Researcher: Which surface of the target does this antibody Fv cover?

Modeller: It covers a patch of loops, strands and adjoining helix on a bacterial TPM domain-containing protein. Every structure and binding outcome here is a computational prediction, not a measurement.

Researcher: The target sequence is: MRQALLVLLVCLCLPSAADAQRLHKEKWYQEQWCSEHGGQAEVVLSDSTRADCITATHAVEHDFGPKWAEAIGQALYYSLQTGKRAGIVLILEDQRDRVYWLRLNSTIQHFKLPIDTWAIGAGAVN

The starting design, numbered sequentially along each chain, is: VH: EVQLVQSGAEVKKPGESLKISCKGSGYDFSNSSIGWVRQMPGKGLEWMGMISLVISKIYYSEKFKVQVTISADKSISTAYLQWSSLKASDTAMYYCAREYVYQGKLESYWGQGTLVTVSS VL: DIVMTQTPLSLSVTPGQPASISCRSSQSLLGSAGISALHWYLQKPGQSPQLLIYEASNRASGVPDRFSGSGSGTDFTLKISRVEAEDVGVYYCMQDYRLPFTFGQGTKVEIK

The two are predicted to dock like this:
């Protein structure tokens, strides 16, 4: 008689010692930044797409750090649609996200892309 | 060809109202911004405010916020600058200007100016 | 408000000679991507202003290459390598970094 030994592997995921770095949804950062810069949030354009923030001078995308690359395409597109300068607010929730800030700005600088950038969030504090 | 054509010169008395116009052509007026700039006789340029037609929002310099009203009528591609009660100190040249970014370049177009003279 | 200070306020130049105009802002105009929101305009006698230089150093369309801009942050310079008769007028720097947008006082350039 063969006994089937069922081994139940219980994976105990210990919570990591967390900095308070995951604080808010994208909309929370967007509303604060956009209001501070005298803009209007969540603007529906004539092609039914939505720009995150339109200020007097900029059409601005707000994205978390990992989405730095797609933010470039979005910012340039809304600049085309509005005739305003392209902008990106990159949300950095902890210091590990600073690599995305570096990637964004090094790409912009190398290709001389006409995009202004801002960093916000807990990871943006020096 | 982008053009901004302003209304003609005005001679007014203190206390009178006035509305001057800036008509845009050669571009999509509804997706643009129009700024207003004052130049007092013999003086430099002063930014008064602007209207963003993309978001229908008006931005004023604090100096001018209660003195003038900026508005637009998209159906006739026209922006306006308006006083409810003119003063002699409102005597100046008034320009409208359109600035926008195209392919990373700043484009700038100015109206010919409207001379407003306010004297008793 | 950001105060824009131009020097000199008046400049008399022999034709064919260089001219240099300084503009200083009371606050940095430098965005985080390294672009300064500083523009230069020329108002020729009896005309509307026209854009010469945008974002400190870029020539606007149709502007001759004898015009150049330089500087970053708070200190900016407009240079004319060889002044011509058609360059006469008042030169303004202007910032669109923060509301309200502001102009410098202007620099009058004359031939002589």
């Amino acid at each position: 008689m063969r006994q089937a030994l069922l081994v139940l592997l219980v994976c105990l995921c210990l919570p990591s010692a967390a900095d308070a770095q995951r604080l808010h949804k994208e909309k929370w950062y967007q509303e604060q930044w956009c209001s501070e810069h005298g803009g209007q949030a969540e603007v529906v354009l004539s092609d039914s797409t939505r720009a995150d923030c339109i200020t007097a001078t900029h059409a601005v995308e707000h994205d978390f750090g990992p989405k730095w690359a797609e933010a470039i395409g979005q910012a340039l597109y809304y600049s085309l649609q509005t005739g305003k300068r392209a902008g990106i607010v990159l949300i950095l929730e902890d210091q590990r996200d600073r690599v995305y800030w570096l990637r964004l700005n090094s790409t912009i600088q190398h290709f001389k892309l006409p995009i202004d950038t801002w960093a916000i969030g807990a990871g943006a504090v020096n | 060809e982008v053009q901004l054509v302003q209304s003609g010169a005005e001679v007014k008395k203190p206390g009178e109202s006035l509305k001057i116009s800036c008509k845009g052509s050669g571009y999509d007026f509804s997706n643009s911004s129009i700024g207003w700039v004052r130049q007092m006789p013999g003086k430099g340029l002063e930014w008064m405010g602007m209207i963003s037609l993309v978001i229908s929002k008006i931005y004023y310099s604090e100096k001018f916020k209660v003195q003038v009203t900026i508005s637009a009528d998209k159906s006739i591609s026209t922006a306006y600058l308006q006083w409810s009660s003119l003063k002699a100190s409102d005597t100046a040249m008034y320009y409208c200007a359109r600035e926008y970014v195209y392919q990373g370049k700043l484009e700038s177009y100015w109206g010919q100016g409207t001379l407003v003279t306010v004297s008793s | 408000d950001i105060v824009m200070t131009q020097t000199p306020l008046s400049l008399s130049v022999t034709p064919g000679q260089p001219a240099s105009i300084s503009c200083r802002s009371s606050q940095s105009l430098l965005g985080s991507a390294g672009i300064s929101a500083l523009h230069w305009y020329l108002q020729k006698p009896g005309q509307s202003p026209q854009l010469l230089i945008y974002e400190a150093s870029n020539r606007a369309s149709g502007v001759p290459d004898r015009f150049s801009g330089s500087g970053s942050g708070t200190d900016f310079t407009l240079k004319i390598s060889r002044v011509e008769a058609e360059d006469v007028g008042v030169y303004y720097c202007m910032q669109d970094y923060r509301l309200p947008f502001t102009f410098g006082q202007g620099t009058k350039v004359e031939i002589k």

The first trial is light-chain D96->Y in CDR-L3, where the aspartate grazes target T57 and R85. What happens?

Modeller: It scores far below the start and has no reliable pose. A small acid probably suits the nearby arginine better than a bulky ring.

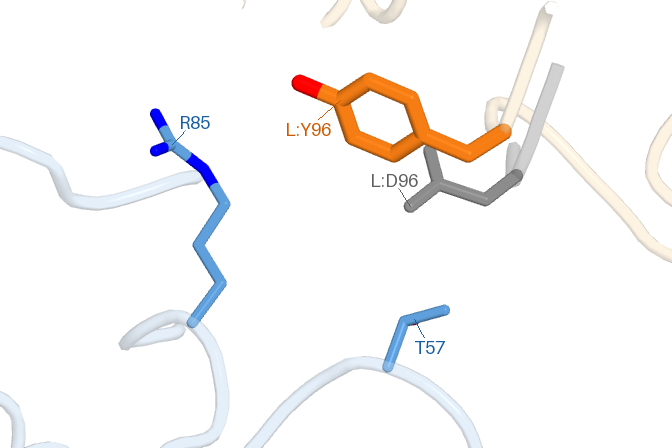
Light-chain D96->Y near target T57 and R85, with the old side chain gray, the new one orange and target residues blue. Only one of the repeated predictions is pictured each time, with dashes for its possible hydrogen bonds; some don't hold up in repeat predictions, and the text doesn't count them.

Researcher: Heavy-chain I55, in CDR-H2, rests against target Q40, V43 and I54. What about I55->Y?

Modeller: That is predicted to destabilize the complex greatly, leaving the binder's placement uncertain. Tyrosine may be too large here.

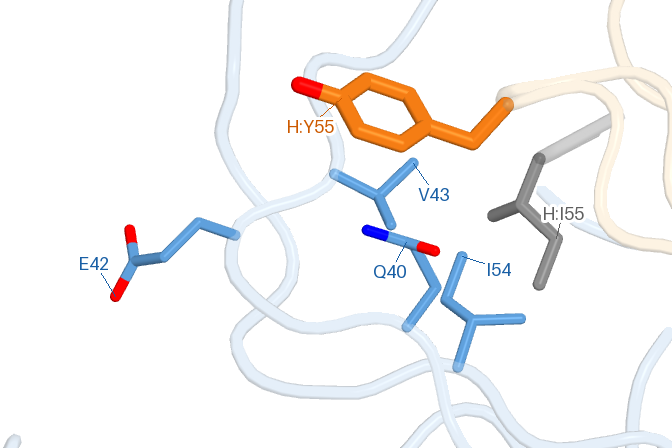
Heavy-chain I55->Y with target Q40, E42, V43 and I54.

Researcher: And heavy-chain K57->F, in the same loop? The lysine hydrogen-bonds to the backbone of target G38.

Modeller: It scores far below the start. No dependable pose emerges, perhaps because phenylalanine's side chain cannot donate a hydrogen bond.

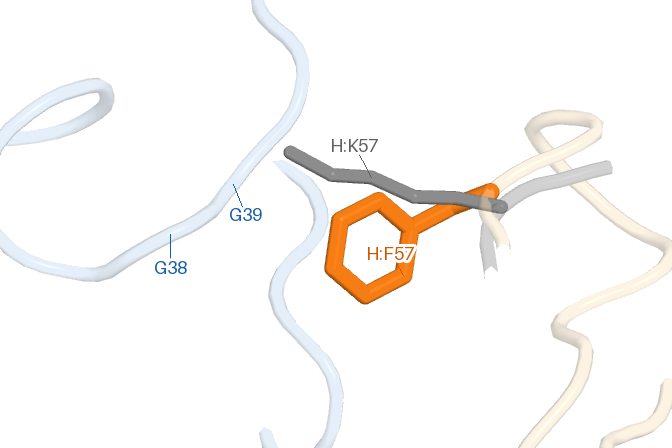
Heavy-chain K57->F with target G38 and G39.

Researcher: Next, heavy-chain M50->D and K57->Q accompany light-chain F101->W. The methionine brushes target A56, the lysine bonds to target G38, and the CDR-L3 phenylalanine lies against target T57.

Modeller: Together they score far below the start. There is no trustworthy pose, and this trial cannot separate their effects.

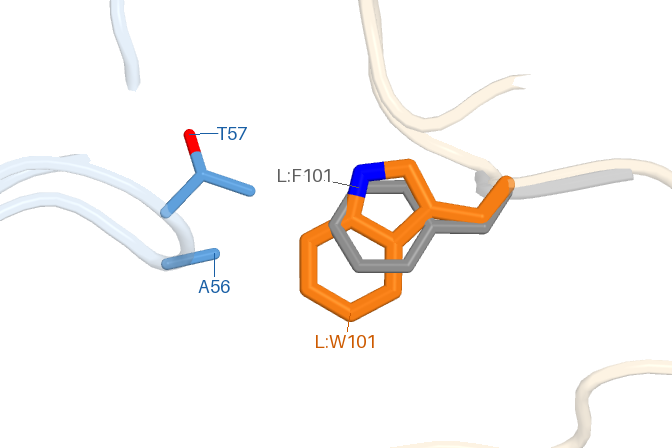
Light-chain F101->W, laid onto the earlier design's pose, with target A56 and T57.

Researcher: What does heavy-chain K57->Q do alone, at that same backbone contact?

Modeller: It is predicted to destabilize the complex severely, again without a clear pose, so it could account for the previous result. Glutamine can donate hydrogen bonds, which suggests that lysine's reach or charge matters.

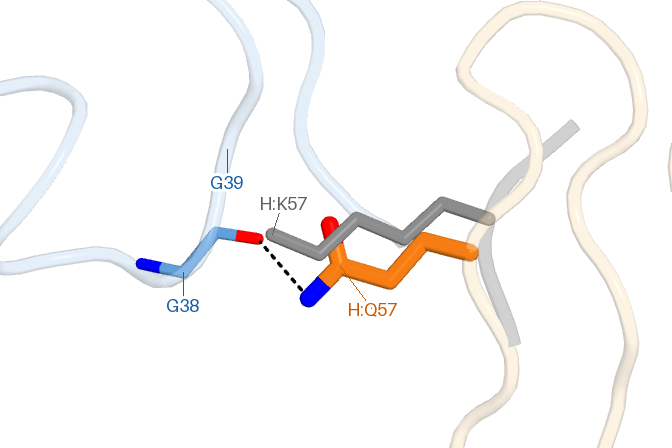
Heavy-chain K57->Q with target G38 and G39.

Researcher: Nearby, heavy-chain Y59 bonds to the target's G38 backbone and leans on its A56. How does Y59->H fare?

Modeller: It scores below the start, and its placement is unreliable. The shorter histidine may be unable to make both contacts.

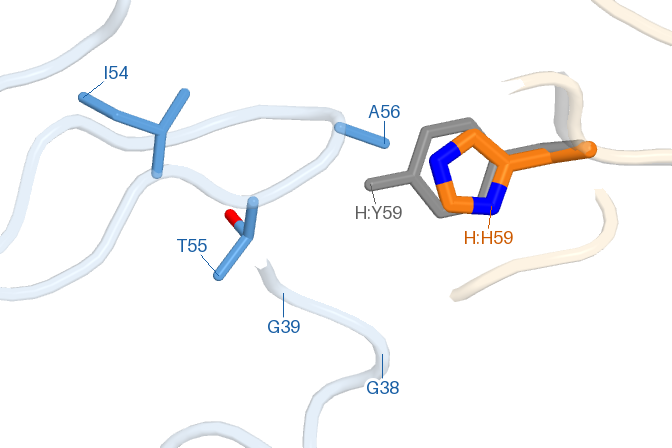
Heavy-chain Y59->H with target G38 and A56.

Researcher: Light-chain A37, in CDR-L1, has no consistent target contact. What about A37->Y?

Modeller: It scores above the start and becomes the current lead. The tyrosine lies against target R85 and D116 and hydrogen-bonds to the latter. Bridging that gap apparently outweighs heavy-chain V101's lost packing against target K84 and R85.

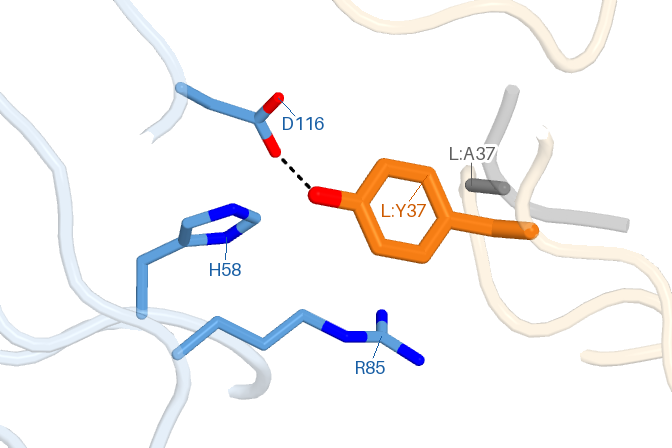
Light-chain A37->Y with target H58, R85 and D116.

Researcher: And light-chain F101->R, replacing the ring against target T57?

Modeller: That scores far below the current lead, with no credible pose. A flexible, charged side chain is probably a poor substitute for nonpolar packing.

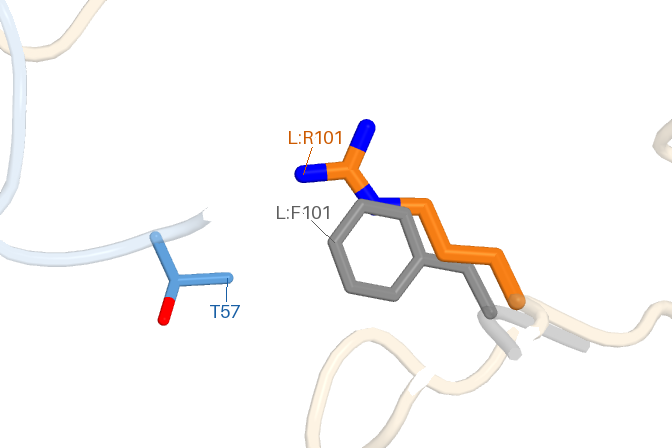
Light-chain F101->R with target T57.

Researcher: Now heavy-chain Y100->H comes with light-chain A33->S and L99->V. The CDR-H3 tyrosine contacts target G83, the CDR-L1 alanine skims target I108, L113, I115 and D116, and the CDR-L3 leucine meets target A56.

Modeller: The trio is predicted to stabilize the complex and is carried forward. Histidine keeps the target G83 contact, while valine only grazes target A56. Serine sits against target I115 and bonds to target D116 through both backbone and side chain. Those bonds may explain the gain, but no change is isolated.

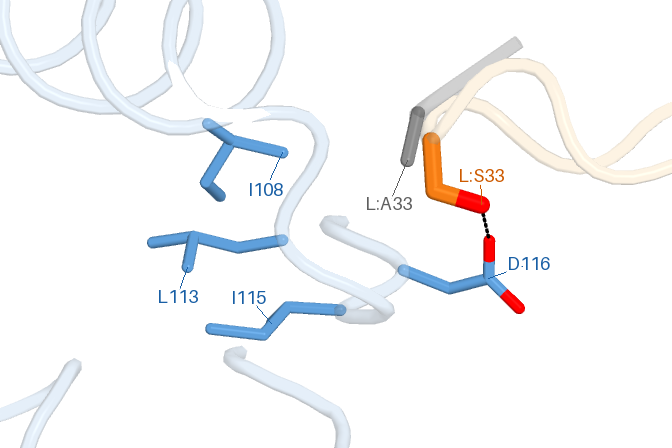
Light-chain A33->S with target I108, L113, I115 and D116.

Researcher: What about heavy-chain S52->Y and I55->G with light-chain Y37->K? The CDR-H2 serine lightly touches target K84, the isoleucine covers target Q40, V43 and I54, and the tyrosine engages target R85 and D116.

Modeller: The combination scores below the current lead. In a different pose, heavy-chain Y52 bonds to the backbones of target G38, I54 and A56, while the new glycine hardly reaches target Q40. Light-chain K37 bonds to target T57 but approaches the target's positive R85. Repulsion and lost packing may outweigh the new bonds.

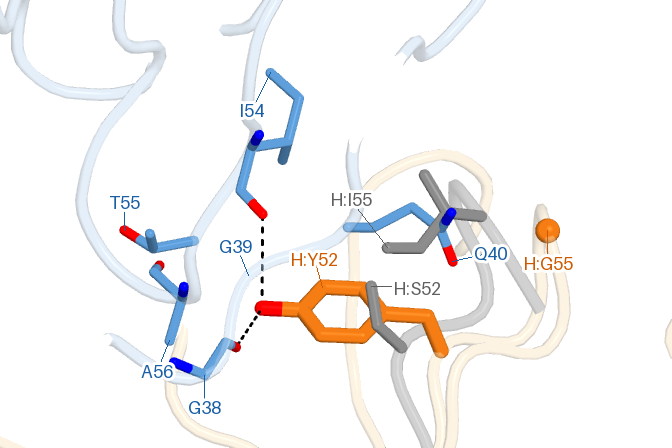
Heavy-chain S52->Y and I55->G, the old binder laid onto the new pose, with target G38, Q40, I54 and A56.

Researcher: How does heavy-chain I55->T do against that patch of target Q40, V43 and I54?

Modeller: It scores above the current lead and replaces it. Threonine keeps all three contacts, while heavy-chain K57 trades its bond to target G38 for packing against target G39. A compact, branched side chain with a hydroxyl may suit this partly polar patch.

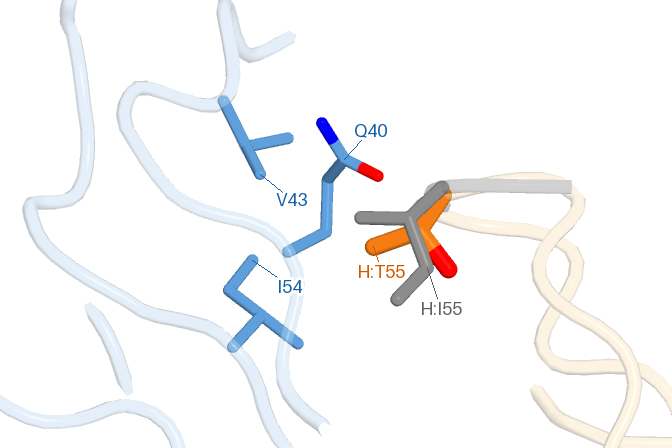
Heavy-chain I55->T with target Q40, V43 and I54.

Researcher: Light-chain E55, in CDR-L2, forms a salt bridge with target R85. What follows from E55->T?

Modeller: It scores about level with the current lead, so glutamate stays. Threonine makes no lasting contact, though heavy-chain Y102 now meets target L80. The bridge may contribute little, or the new packing may compensate.

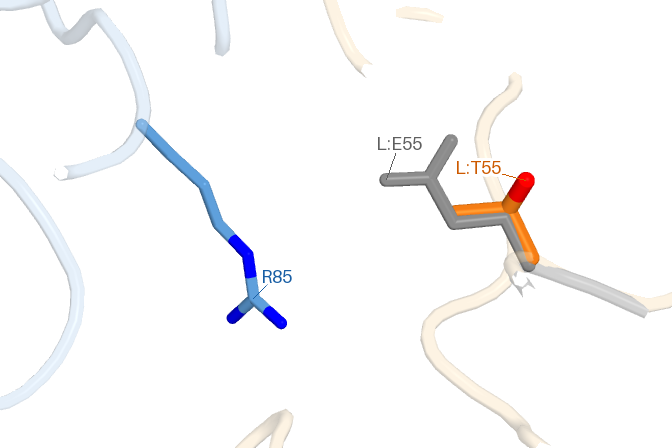
Light-chain E55->T with target R85.

Researcher: And heavy-chain L106->Y in CDR-H3, where leucine has no persistent target contact?

Modeller: It is predicted to stabilize the complex and is kept. Tyrosine only brushes target R85, but heavy-chain V101 regains packing against target K84, and heavy-chain K57 swaps packing against target G39 for a bond to its backbone. The benefit may be indirect.

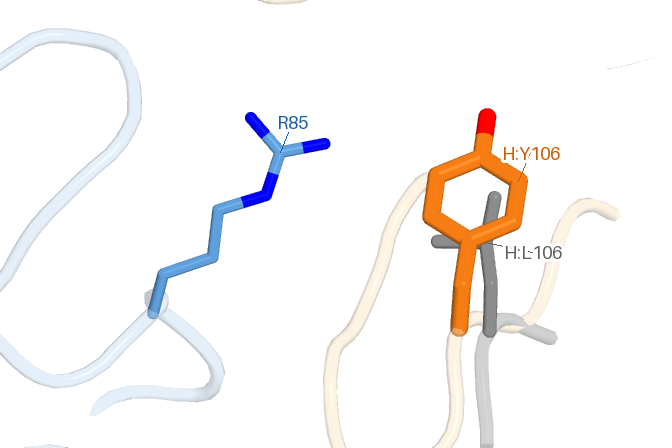
Heavy-chain L106->Y with target R85.

Researcher: Heavy-chain V54, in CDR-H2, presses against the target's helical T82. What about V54->T?

Modeller: It scores far below the current lead. The pose shifts, leaving threonine skimming target Q40 and V43. Heavy-chain S33 and S52 lose their bonds to target K84, with S52 turning to target Q40. The two side chains are similar in shape, so the nonpolar surface of valine probably matters.

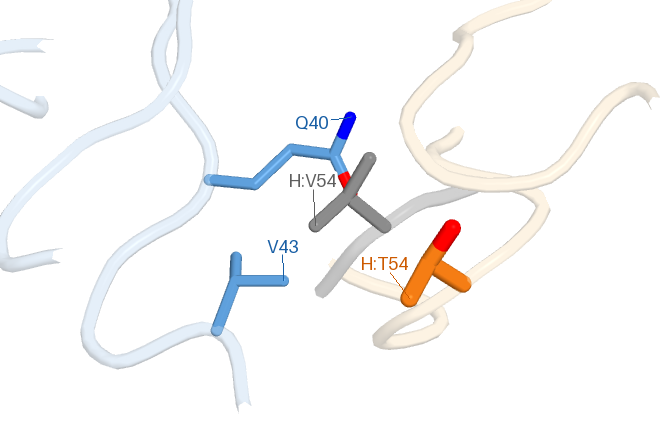
Heavy-chain V54->T, the old binder laid onto the new pose, with target Q40 and V43.

Researcher: And light-chain S33->T, where serine contacts target I115 and bonds to target D116?

Modeller: That is predicted to destabilize the complex, so serine stays. Threonine meets target I108 instead, and light-chain I35 loses its packing against target P114. The extra methyl may nudge the loop out of place.

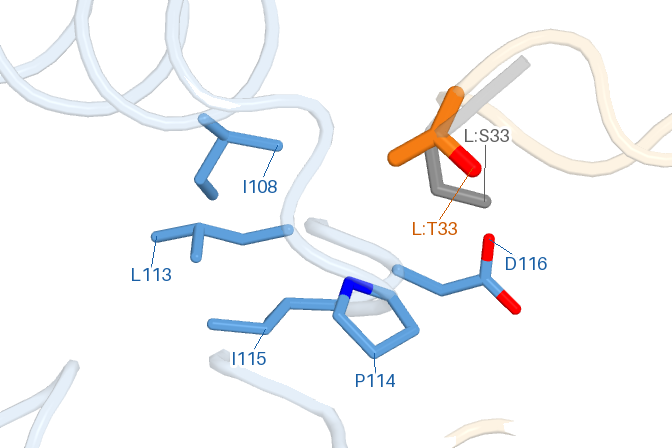
Light-chain S33->T with target I108, P114, I115 and D116.

Researcher: Which design ranks highest overall?

Modeller: The one carrying heavy-chain I55->T, Y100->H and L106->Y with light-chain A33->S, A37->Y and L99->V. It scores far above the start, and its interface is confidently predicted.

Its sequence is: VH: EVQLVQSGAEVKKPGESLKISCKGSGYDFSNSSIGWVRQMPGKGLEWMGMISLVTSKIYYSEKFKVQVTISADKSISTAYLQWSSLKASDTAMYYCAREHVYQGKYESYWGQGTLVTVSS VL: DIVMTQTPLSLSVTPGQPASISCRSSQSLLGSSGISYLHWYLQKPGQSPQLLIYEASNRASGVPDRFSGSGSGTDFTLKISRVEAEDVGVYYCMQDYRVPFTFGQGTKVEIK

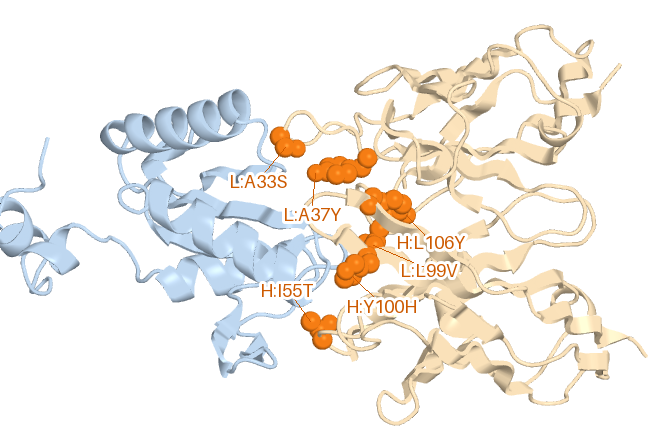
The final complex, with the target pale blue, the binder pale orange and side chains that differ from the start as orange spheres.

Researcher: What does this target want from a binder?

Modeller: On the heavy chain, the predictions favor long, positive K57 and aromatic Y59 bonding to the backbone around target G38, compact T55 against target Q40, V43 and I54, and nonpolar V54 on target T82. Heavy-chain S33 and S52 offer hydroxyls to target K84, while heavy-chain V101 pairs backbones with target G83.

On the light chain, they favor small, polar S32 and S33 along target I115 to T117, aromatic Y37 across target R85 and D116, acidic D96 in a salt bridge with target R85, and nonpolar F101 on target T57.

They argue against bulky rings at heavy-chain 55 or light-chain 96, replacing heavy-chain K57, shortening heavy-chain Y59, a hydroxyl at heavy-chain 54, branching at light-chain 33 and positive charge at light-chain 101.